User: The target is a bactoprenol glucosyl transferase homolog from the bacterial prophage CPS-53. Where does this 70-residue minibinder sit on it?

Target: MKVSLVVPVFNEEETIPVFYKSVREYKPISDYDIEIIFINDGSSDKTESIISSLSLADSNVKAINFTRNFGKEPALFAGLESSTGDVIIPIDVDLQDPIDVIPRLIQRWGKWRRSGFSKAH

Starting binder: MVEIEVRRFESEDFTPEEAERLKRPGILVFANGVGGKLVAVPGRAKEISPEQLERRARAYAEVIARKLEQ

Modelled complex:
């Protein structure tokens, strides 16, 4: 099972490294196959170079760079299009949503697959 | 045709303590016809109307459905 984190960013040079470290060091999800897709919504700071460096160092990090700011929704849609995970989670880079939502959503996905709606085929 | 189910992820999906920590409602989108996908759409509840949240969930579901048909 693969998880895709879809992370829109705009002028977030200081928060991206914190976000990345938080995700990779969070033990409840450290054993999952976590794809991180950063969508750079036309930043003018060091955001692009930082996500490029992360993508080079981590094969499960993808970077999508917009040529200008199009807004959060187009960035989220681009990340959804690029995602390959079974569970896809749009999440803010500043972690305003608590990081422990990730394992809870994974558990709900497993429970719902075994319910009555999506029984085997 | 991919069948799409949109559900709110509060109440049965989280304990009262977890819901309090999250402090935000959200939407779970399922595409159950092929492979099953879960997209969590975190909402900023007090600034997004139920209609806007529903529209957003449907738009995300259409993206997921299109990917599953490929």

Expert: The binder's third strand pairs with a target strand, while its helices and a loop meet the flanking target helices. All structures and changes in binding described here are predictions, not measurements. Each variant is compared with the parent, the best design so far.

User: Where does V39S stand relative to the parent?

Expert: Val39, on the binder's third strand, rests against target Ile88. The variant is predicted to fall behind, so valine stays. No reliable pose emerges with serine, which suggests that the paired strands need nonpolar support here.

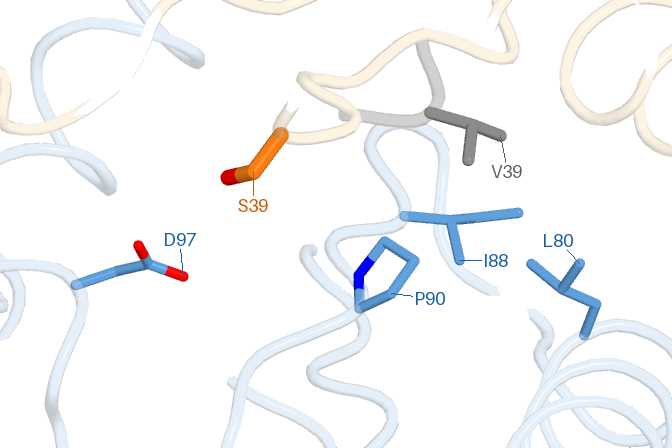
V39S laid onto the parent's pose, with the old side chain gray, the new one orange, and target Leu80, Ile88, Pro90 and Asp97 blue. Throughout, dashed lines are the polar contacts of just the one model drawn; the description keeps to bonds found in a majority of the models.

User: Predict the consequence of N32V for target engagement.

Expert: Asn32, on the second strand, contacts target Ser118. Predicted engagement is far stronger, and this becomes the parent. Valine only grazes target Phe117, but binder Phe9, Ile27 and Val29 gain contacts with target Trp112, Pro98 and Leu105, respectively. Valine's preference for strands may help the sheet settle against the target.

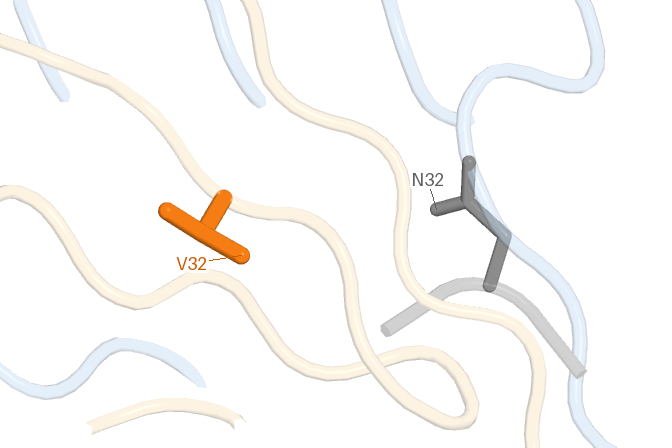
N32V, with the old binder laid onto the new pose and no target residue close enough to draw.

User: Does G33P impair binding?

Expert: Gly33, on the second strand, just brushes target Phe117. Predicted binding is left intact, and the parent stays. Proline lies against target Trp109 and Trp112, but binder Phe9 loses Trp112 and other contacts go too, so gains and losses may cancel.

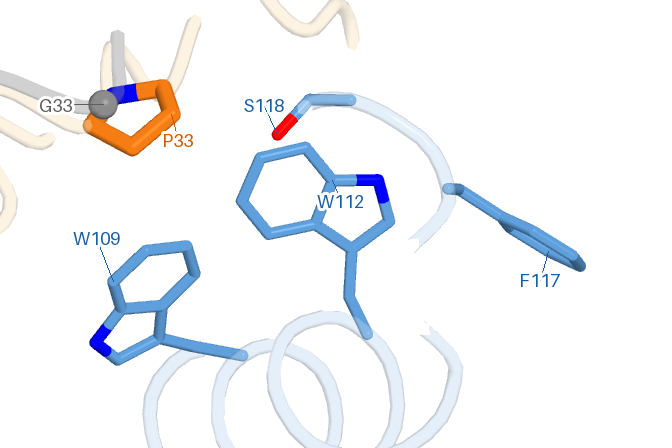
G33P with target Trp109, Trp112, Phe117 and Ser118.

User: Is V6W likely to make the binder stickier?

Expert: Val6, on the first strand, hardly reaches target Phe117. Predicted binding is about unchanged, so valine stays. Tryptophan only skims target Lys119 and Ala120, apparently finding no pocket for its bulk.

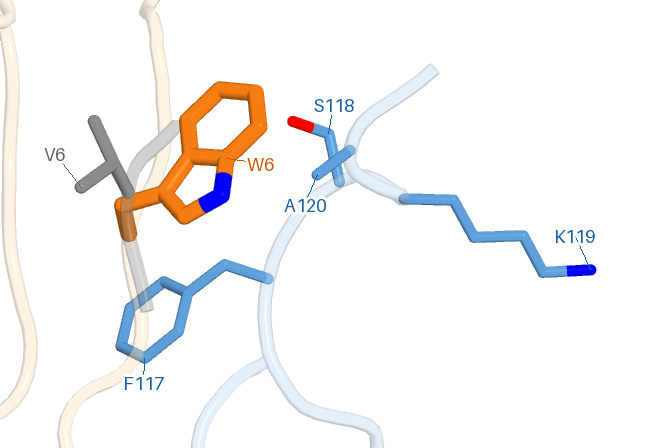
V6W with target Phe117, Ser118, Lys119 and Ala120.

User: How does L38G affect the bound state?

Expert: Leu38, on the third strand, makes backbone hydrogen bonds with target Asp86 and Ile88 and nestles against Val87 and Trp109. The modelled complex is destabilised, so leucine stays. Glycine keeps the hydrogen bonds but loses the packing, suggesting that backbone pairing needs side-chain support. Its flexibility may also loosen the strand.

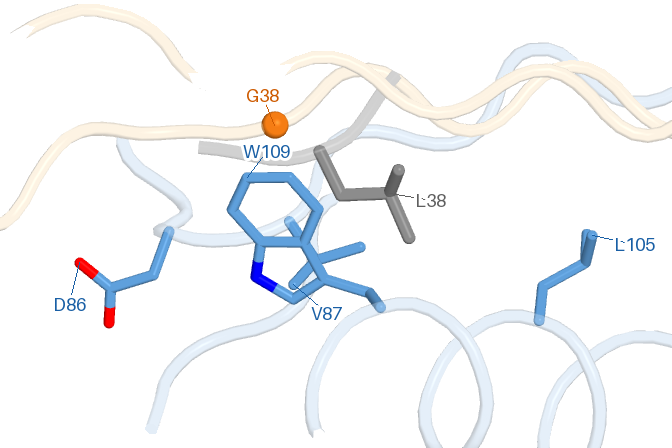
L38G with target Asp86, Val87, Leu105 and Trp109.

User: Where does D13N stand against the parent?

Expert: Asp13, in a binder loop, lies against target Arg108 and forms a salt bridge with it. Predicted binding is level, and the change is dropped. Neutral asparagine loses the bridge and keeps only a glancing contact, so this charge pair probably contributes little.

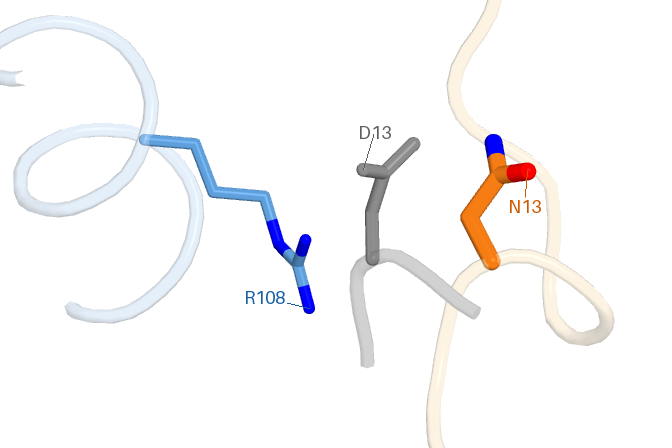
D13N with target Arg108.

User: What would L38I/V63K do to engagement?

Expert: Binder Leu38 contacts target Val87 and Trp109, while Val63, on the second helix, meets target Phe77, Leu80 and Glu81. Engagement is predicted to weaken, so neither change is kept. Isoleucine preserves leucine's contacts; lysine gains a salt bridge to Glu81 but loses Leu80. A charge on that nonpolar patch may be costly, though neither change is tested alone.

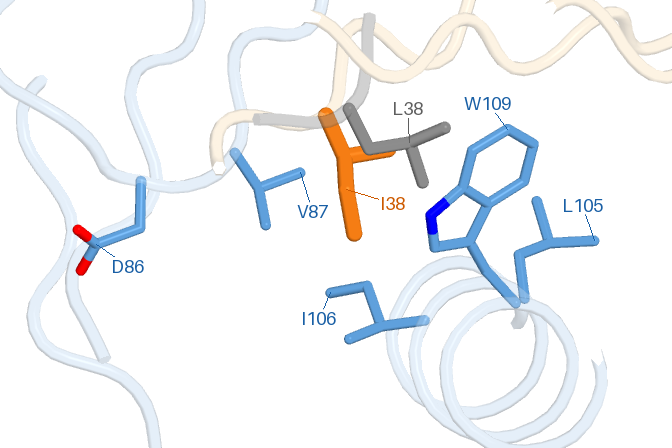
L38I with target Asp86, Val87, Leu105, Ile106 and Trp109.

User: Does A40I impair binding?

Expert: Ala40, on the third strand, pairs its backbone with target Ile88. Predicted binding improves, and A40I joins N32V in the parent. Isoleucine keeps that pairing and reaches target Val87, Ile89 and Leu105, probably filling hydrophobic space that alanine leaves empty.

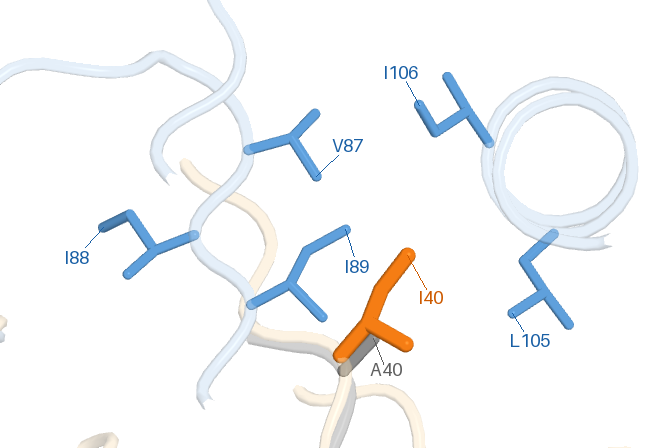
A40I with target Val87, Ile88, Ile89, Leu105 and Ile106.

User: Is E5D/G36P likely to make it stickier?

Expert: Glu5, on the first strand, grazes target Trp109, and the binder's loop residue Gly36 has no consistent partner. Binding is expected to stay much the same, so the parent stands. Aspartate still grazes Trp109 and proline merely brushes target Asp86, suggesting that both positions are peripheral.

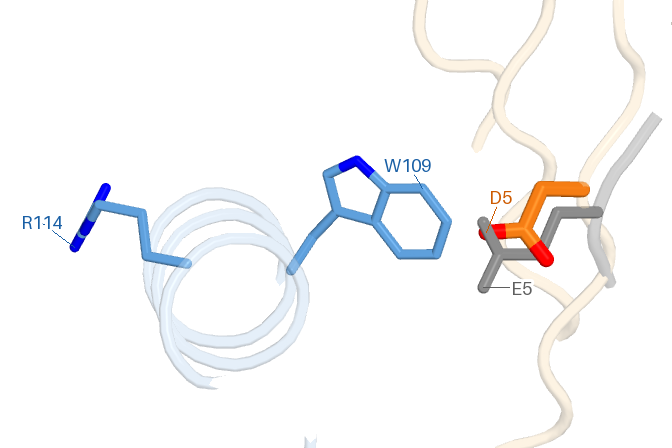
E5D with target Trp109 and Arg114.

User: How would you characterise the impact of F14R on the bound state?

Expert: Phe14, in a binder loop, leans on target Arg104 and Leu105. Computed stability is essentially unaltered, and phenylalanine stays. Arginine finds no lasting contact and the pose shifts, bringing binder Val29 against target Trp109 and binder Val39 against target Ile88. That rearrangement may offset the lost packing.

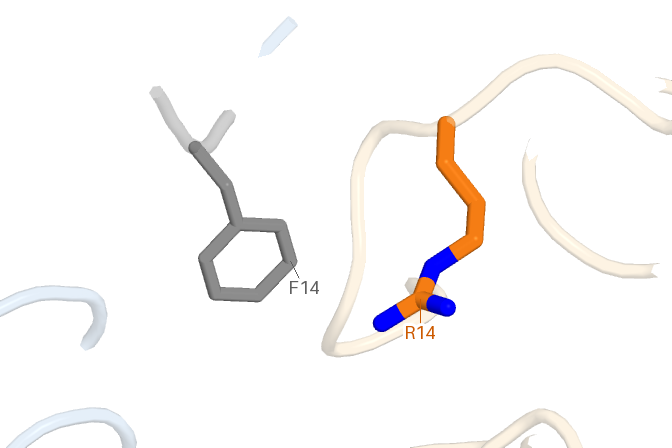
F14R, with the old binder laid onto the new pose and no target residue close enough to draw.

User: Where does I40L stand relative to the parent?

Expert: Binder Ile40 sits among target Val87, Ile89 and Leu105. The two designs are predicted to be level, so isoleucine stays. Leucine reaches the same residues and keeps the backbone pairing, suggesting that nonpolar bulk matters more here than branching.

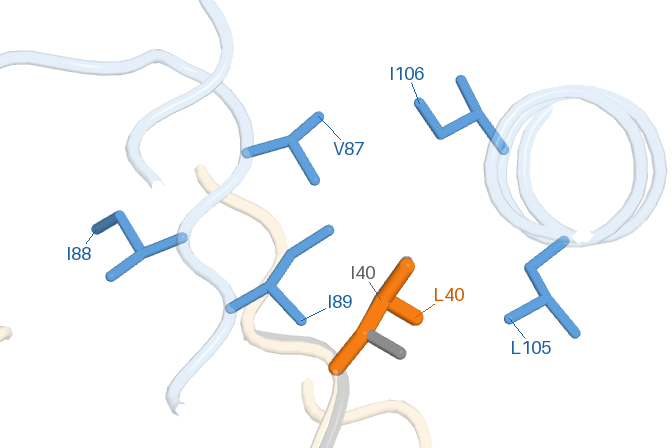
I40L with target Val87, Ile88, Ile89, Leu105 and Ile106.

User: Predict the consequence of K37E/R44P for engagement.

Expert: Both lie on the third strand. Lys37 hydrogen-bonds to the backbone of target Gly85, while Arg44 forms salt bridges with target Asp94 and Asp97 and touches Gln96. Predicted engagement is far weaker, and the pair is dropped. Glutamate loses the hydrogen bond, and proline holds no steady contact. This acidic stretch of the target may disfavor the shift toward negative charge, and proline may distort the strand, but the effects cannot be separated.

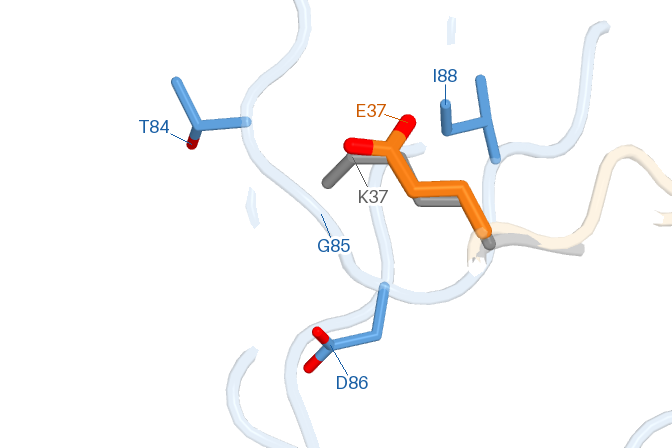
K37E with target Thr84, Gly85, Asp86 and Ile88.

User: Does K37R impair binding?

Expert: Binder Lys37 donates a hydrogen bond to target Gly85. Predicted binding is preserved without a gain, so lysine stays. Arginine keeps that bond and also rests on target Asp86, so either positively charged donor seems to serve.

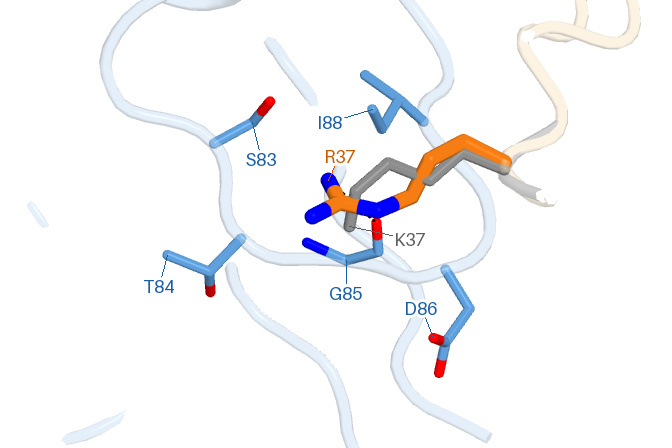
K37R with target Ser83, Thr84, Gly85, Asp86 and Ile88.

User: Is E18D/G36I likely to make the binder stickier?

Expert: Glu18, on the first helix, touches target Val101 and forms a salt bridge with Arg104; binder Gly36 lacks a regular partner. Predicted binding is about the same, and neither change is kept. Aspartate retains the bridge but loses the packing, while isoleucine only skims target Asp86. Neither position appears decisive, although opposing effects could cancel.

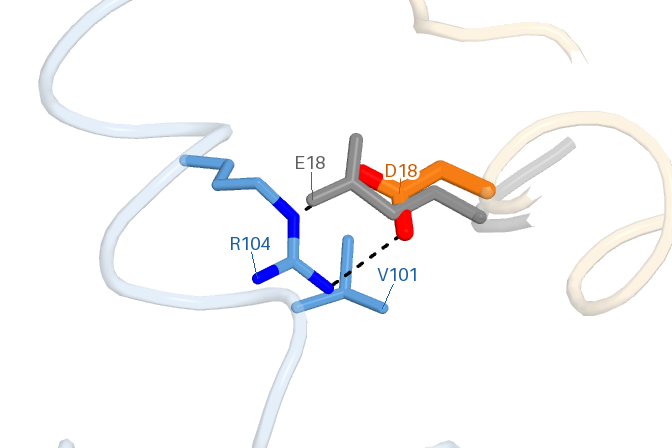
E18D with target Val101 and Arg104.

User: How does V39L/P42M affect the bound state?

Expert: On the parent's third strand, Val39 only lightly touches target Ile88 and Pro90, and Pro42 meets target Asp97. The modelled complex is stabilised, and both changes enter the parent. Leucine settles against Ile88 and Pro90, while methionine keeps Asp97 and adds target Ile91. The longer nonpolar side chains probably fill the interface better, though neither can take the credit alone.

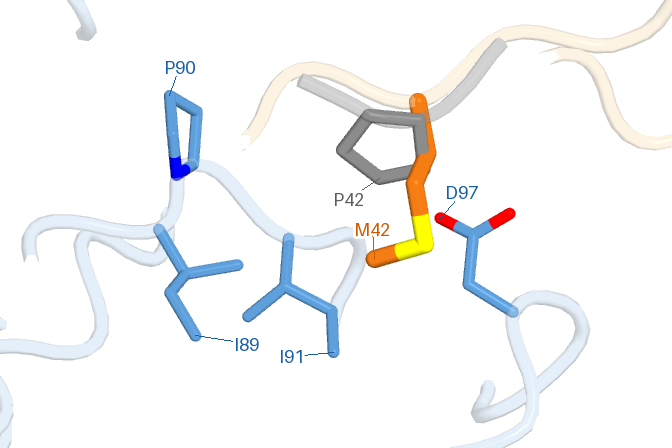
P42M with target Ile89, Pro90, Ile91 and Asp97.

User: Where does E18L stand against this parent?

Expert: Binder Glu18 lies against target Val101 and Arg104, pairing its charge with the latter. Predicted binding is level, so glutamate stays. Leucine keeps both packing contacts without the salt bridge. Together with the aspartate variant, this suggests that neither the bridge nor the packing is individually essential.

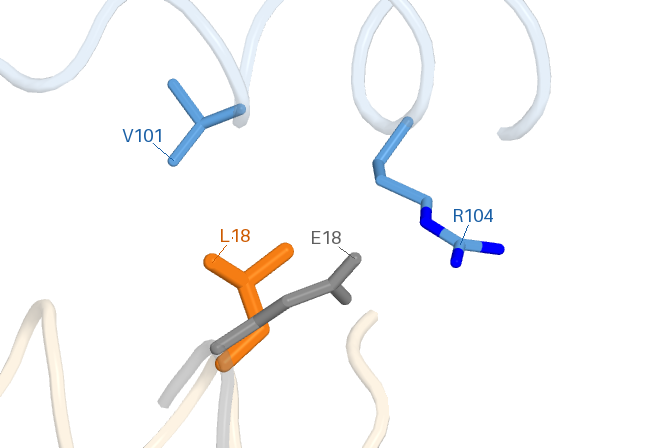
E18L with target Val101 and Arg104.

User: Which design is best overall?

Expert: The one carrying N32V/V39L/A40I/P42M. It is predicted to bind far better than the start, with a confidently modelled interface.

Final binder: MVEIEVRRFESEDFTPEEAERLKRPGILVFAVGVGGKLLIVMGRAKEISPEQLERRARAYAEVIARKLEQ

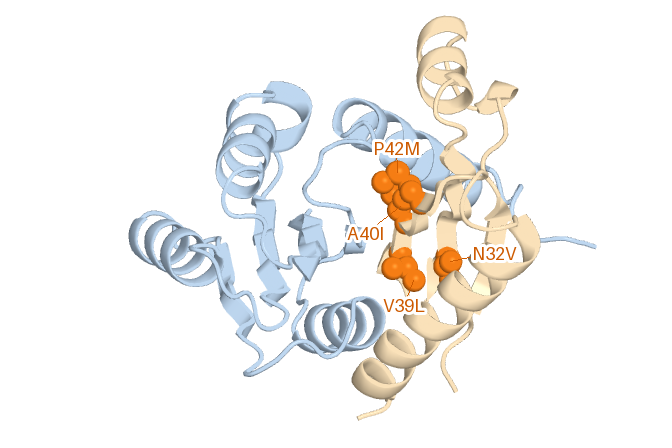
The final complex, with the target pale blue, the binder pale orange and side chains that differ from the start as orange spheres.

User: What does this target want from a binder?

Expert: The predictions favor a strand paired with target Asp86 and Ile88 and lined with substantial nonpolar side chains. On the binder, that means Leu38 against target Val87 and Trp109, and isoleucine or leucine at 40 toward target Ile89 and Leu105. Binder Leu39 and Met42 are favored as a pair, covering target Ile88, Pro90 and Ile91. Valine is strongly favored over asparagine at binder position 32, probably for how it shapes the neighboring strand.

Around that core, they favor lysine or arginine at binder position 37. Paired changes also argue, less firmly, for keeping binder Arg44 near the target's acidic loop and a nonpolar residue at 63 against target Phe77 and Leu80. Binder positions 5, 6, 13, 14, 18, 33 and 36 tolerate the changes tried without predicted gain.

The predictions disfavor stripping the pairing strand of its packing, as glycine at 38 or serine at 39 would. They also disfavor L38I/V63K and, especially, K37E/R44P.